# Designing a minibinder for CopZ

A phenylalanine sits in a loop just past the end of a helix, with a serine on one side and a threonine on the other. It is our landmark on the target, the copper chaperone CopZ from Bacillaceae. Every structure and verdict here expresses what a computer model expects of the interface, and none comes from an experiment.

The target sequence: MQATLEVQGMTCENCETKVKQTLESFTGVTGVEVHLNTGSVDVIYDEAEVKLSELRQAVEAKGYRVVV

Our starting binder, 87 residues long: SSSLEDQLLPYIDVKKDVIEDQIKKAKNPEAKEKAEEKVEEFVEEKTKKAEEAAKAAGNDEEARREAKKKVQSEIASASDDIIDILT

Predicted complex (target, then binder):
């Protein structure tokens, strides 16, 4: 499964690393690519192991805004 | 060096942050105080569990994968139980 999250607030030097580490902590996430120039984050994940809503909630809990 | 522990500890931190975000949104002061106490216990207990699971799985890739799934499921369930205090 592949999804793109539109993430606002990635303005710091370490934001890419922080978002990537957050998503990669979940079992079932096998790929993360952060596009700082557009604020997009591409995620490859197994729907049987993790829901997109959980990944979105996790990013938001770290202080970012995820736009639908 | 241990990839299992390296994955579980950030996951615990993610769930801690999710719980704390929900505590901020909650209105009942007694529920918030109870959830805050449970968060401290959650972090200590799950960190210890992650360390024990990593040690028990050793170098066996299949055992590591199964341990990760099991421990993350337990962490998620415990996190949900704490959030339920707030509702």
């Amino acid at each position: 499964m592949q999804a793109t999250l539109e993430v606002q607030g990635m303005t710091c030097e370490n934001c890419e690393t922080k978002v990537k580490q957050t998503l990669e902590s979940f079992t079932g996430v096998t790929g993360v690519e952060v596009h700082l120039n557009t604020g997009s984050v591409d995620v490859i994940y197994d729907e049987a192991e993790v829901k997109l809503s959980e990944l979105r909630q996790a990013v938001e809990a770290k202080g970012y805004r995820v736009v639908v | 060096s241990s990839s299992l522990e390296d994955q579980l500890l950030p996951y615990i931190d993610v769930k801690k942050d999710v719980i704390e975000d929900q505590i901020k949104k909650a209105k009942n002061p007694e529920a918030k105080e109870k959830a805050e106490e449970k968060v401290e216990e959650f972090v200590e207990e799950k960190t210890k569990k992650a360390e024990e699971a990593a040690k028990a799985a050793g170098n066996d890739e299949e055992a590591r994968r199964e341990a990760k799934k099991k421990v993350q499921s337990e962490i998620a369930s415990a996190s949900d139980d704490i959030i339920d205090i707030l509702t």

The landmark is the target's Phe26. From the binder's first helix, Tyr11 and Val14 rest against it, Val18 lies on the target's Gln57 and Ala61, and Asp13 and Asp17 form salt bridges with the target's Lys62. From the third helix, Lys68, Lys69 and Gln72 reach the target's loops. We compare each mutant with the template, meaning the best design so far.

## 1. Asp13Glu, Gln22Trp and Lys68Pro

Predicted binding is sharply reduced, and the mutant has no reliable placement on CopZ. In the template, Asp13 pairs with the target's Lys62, Gln22 grazes its Gln57, and Lys68 leans on its Thr27. Proline may disrupt the third helix and tryptophan may be too bulky, but we cannot separate the swaps.

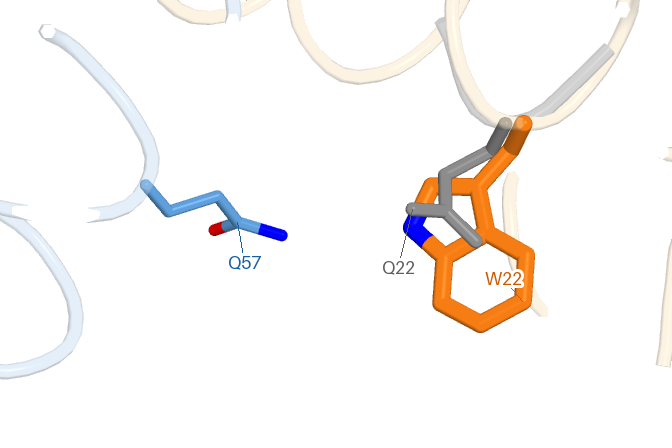
Gln22Trp laid onto the template's pose near the target's Gln57, with the old side chain gray, the new one orange and target residues blue. Dashes in these pictures mark polar contacts in a single prediction; the text follows the consensus of the predictions, so the two can differ.

## 2. Pro10Ala, Asp13Glu and Lys68Leu

This mutant is expected to be a much weaker binder, with no dependable pose. Pro10 only brushes the target's Gln21 and Ser25, so little contact is at stake there. Glutamate lengthens a partner of the target's Lys62, and leucine removes a charge beside its Thr27. Asp13Glu appears in both mutants so far, which makes it a suspect without isolating it.

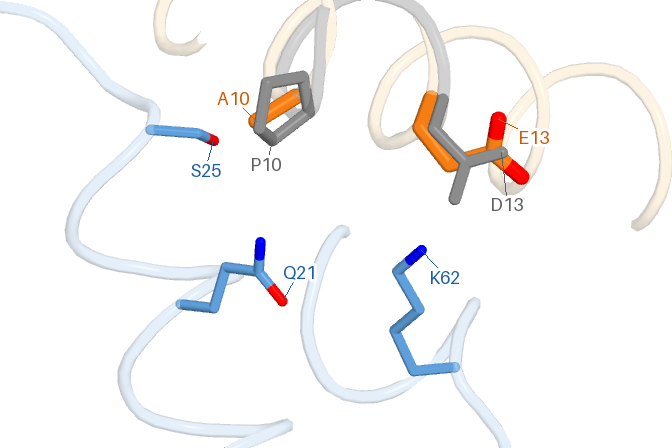
Pro10Ala and Asp13Glu laid onto the template's pose, with the target's Gln21, Ser25 and Lys62.

## 3. Val18Met, Asp21Tyr and Gln72Lys

Predicted binding is improved, and this becomes the template. Met18 keeps valine's contacts with the target's Gln57 and Ala61 and adds Ala58. Asp21 had no steady partner, whereas Tyr21 lies across the target's Glu60 and Ala61. Lys72 retains a hydrogen bond to the target's Ser25 backbone but gives up those to Thr27.

Elsewhere, the binder's Lys15 gains a salt bridge with the target's Glu54, while Val14 loses the target's Ala58 and Lys69 loses its bridge to the target's Glu49. Fuller coverage of the alanines plausibly outweighs the losses, though the credit belongs to the swaps together.

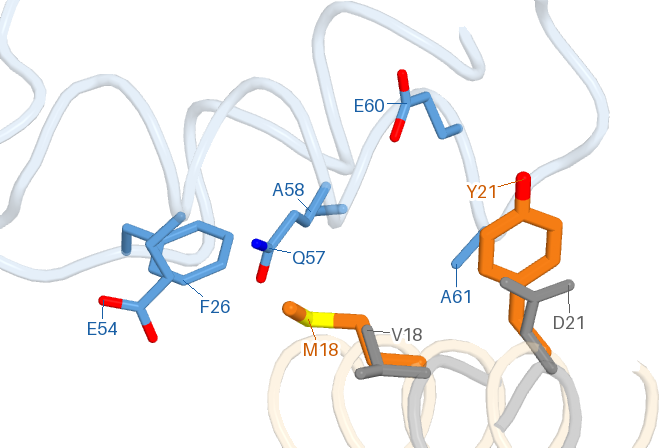
Val18Met and Asp21Tyr with the target's Phe26, Glu54, Gln57, Ala58, Glu60 and Ala61.

## 4. Tyr11Asn

The swap is computed to be unfavorable, so tyrosine stays. Its ring lies against the target's Ser25 and Phe26, and asparagine trades that packing for a hydrogen bond to the Ser25 backbone. The bond apparently cannot repay the lost surface.

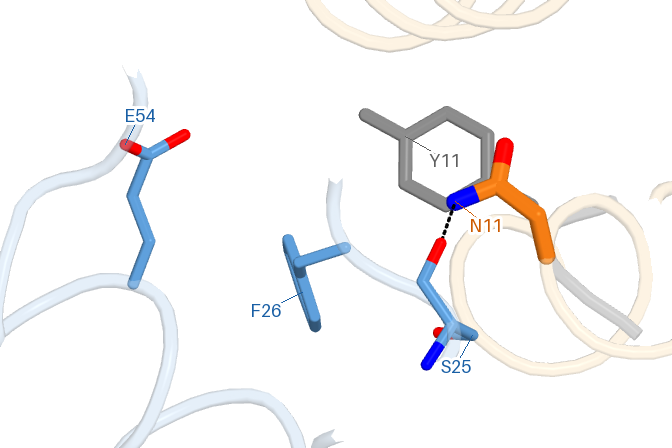
Tyr11Asn with the target's Ser25, Phe26 and Glu54.

## 5. Met18Asn

We see a large predicted loss, and the pose becomes uncertain. Methionine spreads over the target's Gln57, Ala58 and Ala61. Alanine side chains offer no hydrogen bonds, so a short polar amide probably suits this patch less than methionine or the earlier valine.

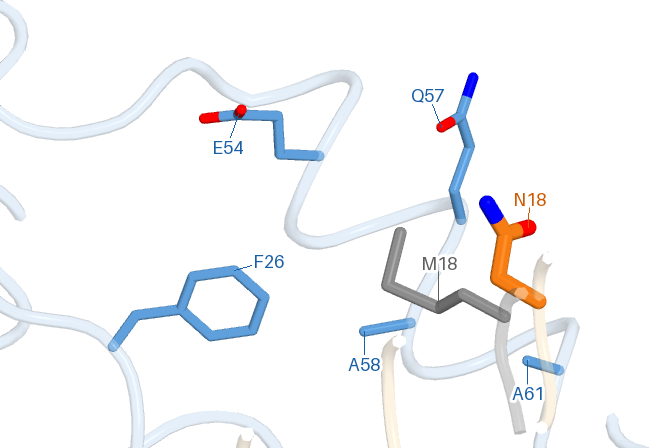
Met18Asn with the target's Phe26, Glu54, Gln57, Ala58 and Ala61.

## 6. Asp17Asn

Predicted binding is greatly reduced, with no trustworthy pose. Asp17 touches the target's Ala61 and forms a salt bridge with its Lys62. Asparagine has almost the same shape but no charge, so we can infer that the charge matters.

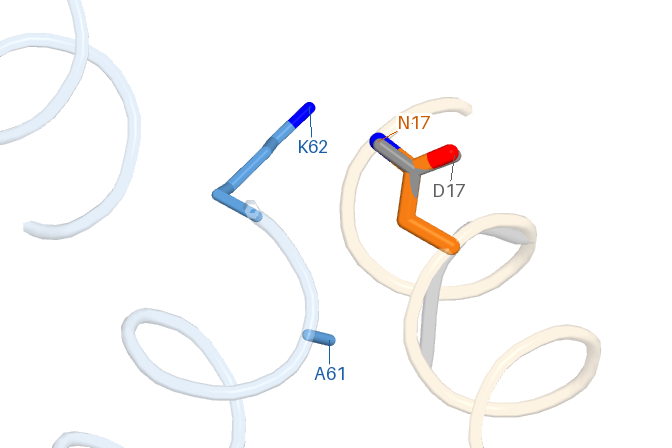
Asp17Asn laid onto the template's pose beside the target's Ala61 and Lys62.

## 7. Tyr11Glu, Lys15Asn and Lys72Ala

Together these are computed to be strongly unfavorable, leaving the docking unresolved. They remove the ring against the target's Phe26, the charge paired with its Glu54, and the hydrogen bond donor to its Ser25 backbone. Any of these could contribute.

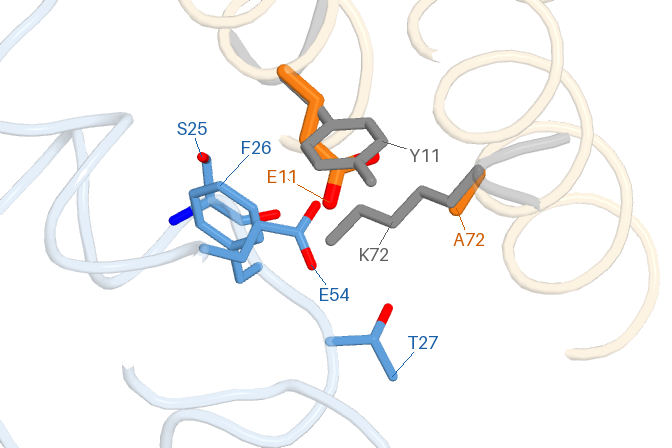
Tyr11Glu and Lys72Ala laid onto the template's pose, with the target's Ser25, Phe26, Thr27 and Glu54.

## 8. Gln22Asn

Here is a predicted gain, which we carry forward. The binder's Gln22 has no steady contact, but asparagine, one carbon shorter, hydrogen bonds to the target's Gln57. Next door, the binder's Tyr21 now also rests on Gln57 and hydrogen bonds to the target's Glu60. The shorter amide seems to let this end of the interface settle.

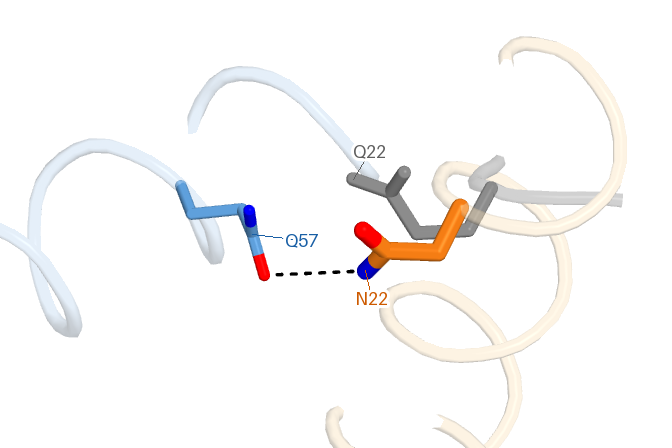
Gln22Asn beside the target's Gln57.

## 9. Lys15Arg

The mutant is expected to be a stronger binder, and arginine joins the template. Both side chains form a salt bridge with the target's Glu54, so the contacts alone do not explain the difference. Arginine's flat guanidinium group may meet the carboxylate with better geometry.

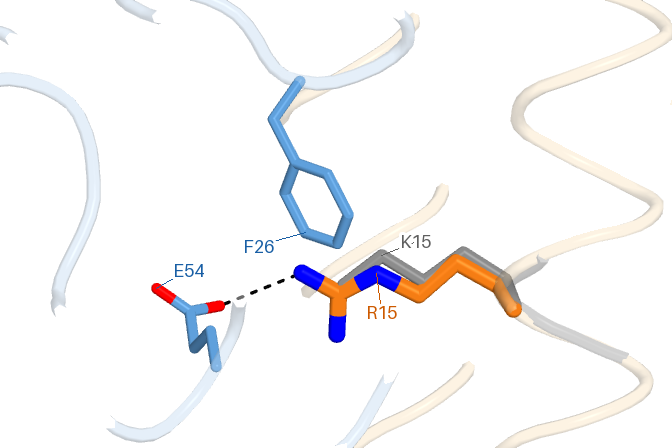
Lys15Arg with the target's Phe26 and Glu54.

## 10. Met18Arg, Lys69Arg and Lys72Ala

Predicted binding is heavily reduced, and no convincing pose emerges. In this template, Lys69 again pairs with the target's Glu49, a role arginine could in principle fill. The likelier problems are a charge placed over the target's Ala58 and Ala61 and the lost bond to its Ser25 backbone, though neither is tested alone.

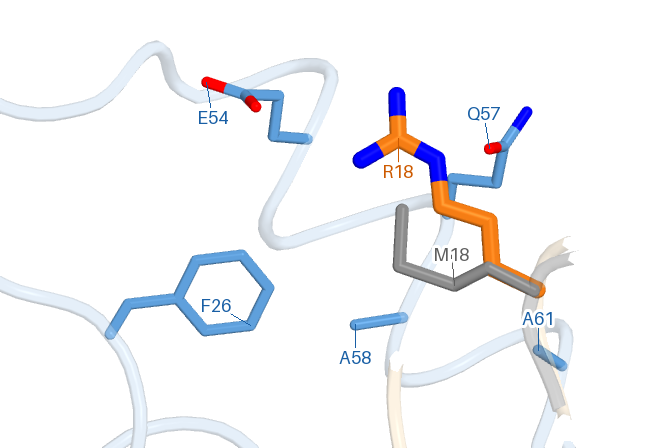
Met18Arg laid onto the template's pose, with the target's Phe26, Glu54, Gln57, Ala58 and Ala61.

## 11. Asn22Leu

The predicted loss is large, and the binder's position is no longer well defined. Leucine is close to asparagine in size but cannot hydrogen bond to the target's Gln57. Since glutamine held a pose without that bond, leucine's branched, nonpolar tip may itself be a poor fit.

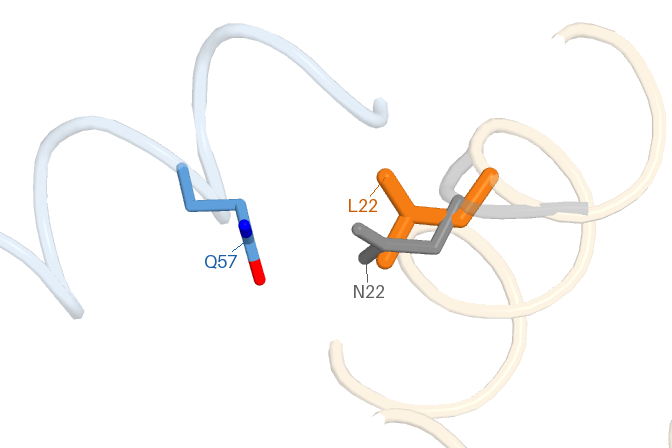
Asn22Leu laid onto the template's pose near the target's Gln57.

## 12. Tyr11His

We expect a far weaker binder, without a credible pose. Histidine's ring is smaller and more polar, and probably covers the target's Ser25 and Phe26 less well than tyrosine's. The contacts do not tell us why the drop exceeds the one for asparagine, which came on an earlier template.

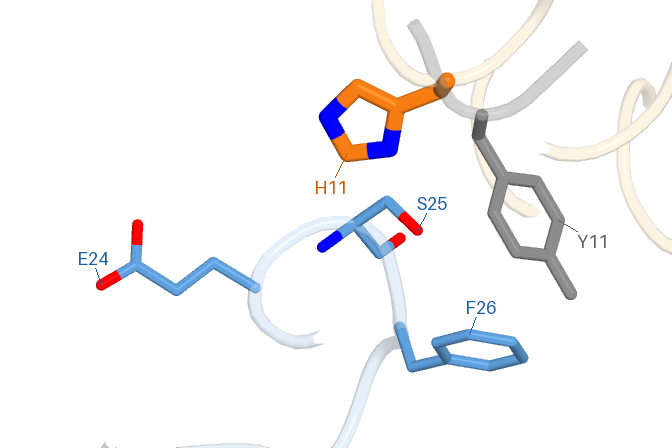
Tyr11His with the target's Glu24, Ser25 and Phe26.

## 13. Tyr11Phe, Asp17Ala and Ile83Pro

This combination is computed to be highly unfavorable, and its placement is unreliable. Phenylalanine keeps a ring for the target's Phe26, but alanine removes a salt bridge to its Lys62. Ile83 only skims the target's Gln57, yet proline there could bend the binder's third helix. With those companions, we cannot judge Tyr11Phe itself.

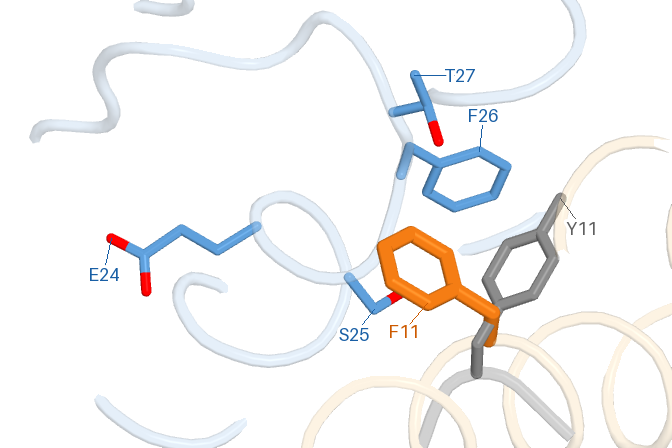
Tyr11Phe laid onto the template's pose, with the target's Glu24, Ser25, Phe26 and Thr27.

## 14. Lys69Phe, Lys72Glu and Ile83Leu

The result is a steep predicted loss, with no settled pose. Phenylalanine cannot pair with the target's Glu49, and glutamate cannot donate lysine's hydrogen bond to the target's Ser25 backbone. Ile83Leu is a mild change at a marginal contact, so the lost lysines look the likelier cause.

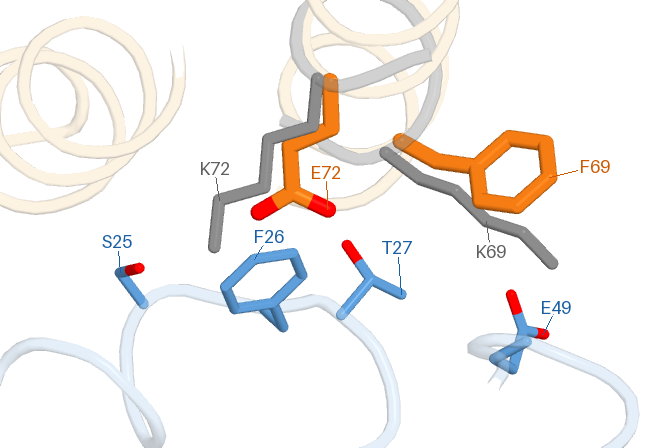
Lys72Glu and Lys69Phe laid onto the template's pose, with the target's Ser25, Phe26, Thr27 and Glu49.

## 15. Pro10Phe

Predicted binding is improved, and the template takes this swap. Proline makes no steady contact, while phenylalanine reaches across the target's Gln21, Thr22 and Ser25. These are polar residues, but their carbon atoms can support a ring. The added surface probably helps, as may removing a proline from the helix.

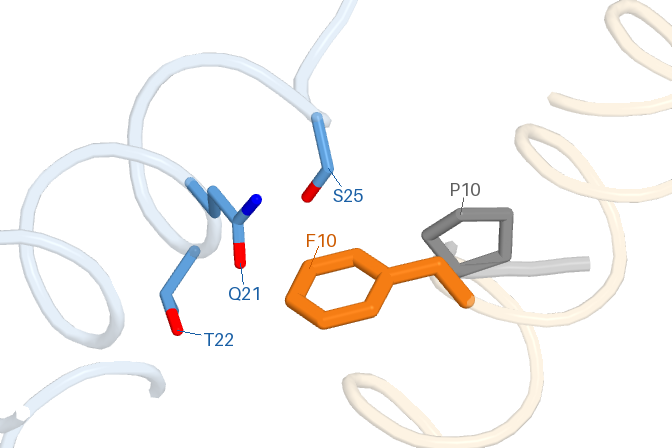
Pro10Phe with the target's Gln21, Thr22 and Ser25.

## 16. Tyr21Phe

Predicted binding is essentially unchanged, and we keep tyrosine. Phenylalanine still covers the target's Gln57, Glu60 and Ala61, losing only the hydrogen bond to Glu60. The ring, then, appears to do most of the work.

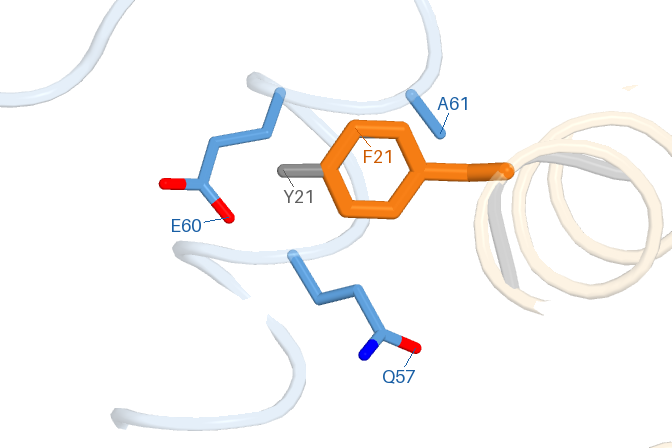
Tyr21Phe with the target's Gln57, Glu60 and Ala61.

## What CopZ wants from a binder

The best design carries Pro10Phe, Lys15Arg, Val18Met, Asp21Tyr, Gln22Asn and Gln72Lys. Its interface is modelled with confidence, and its predicted binding is greatly improved over the start.

Its sequence: SSSLEDQLLFYIDVRKDMIEYNIKKAKNPEAKEKAEEKVEEFVEEKTKKAEEAAKAAGNDEEARREAKKKVKSEIASASDDIIDILT

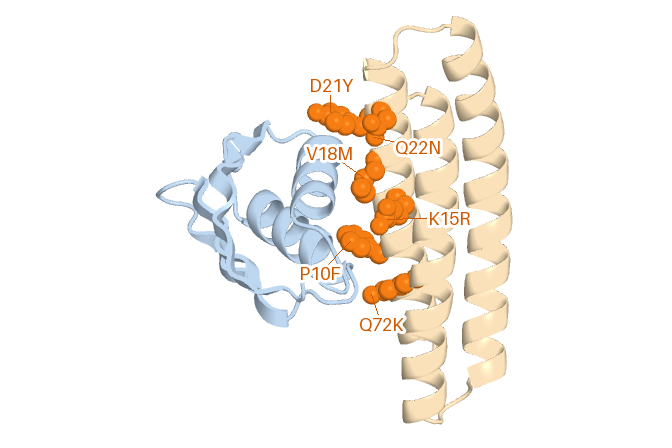
The final complex, with the target pale blue, the binder pale orange and side chains that differ from the start as orange spheres.

The predictions favor an interface carried mainly by the binder's first helix. Phe10 covers the target's Gln21, Thr22 and Ser25, while Tyr11 and Val14 meet its Phe26. Position 18 suits a nonpolar side chain, with methionine now spanning the target's Phe26, Glu54, Gln57, Ala58 and Ala61. Position 21 takes tyrosine or phenylalanine about equally well.

Around that packing, the predictions favor matched polar partners: Asp17 for the target's Lys62, Arg15 for its Glu54, and Asn22 for its Gln57. The binder's Asp13, Lys69 and Lys72 also make polar contacts, but are never changed alone. Its Asp80 lies near the target's Glu54, a possible repulsion that remains untested.

The predictions argue against smaller polar residues at binder position 11, asparagine at 18, loss of the charge at 17, and leucine at 22. Proline within the third helix also looks risky, although it appears only alongside other swaps.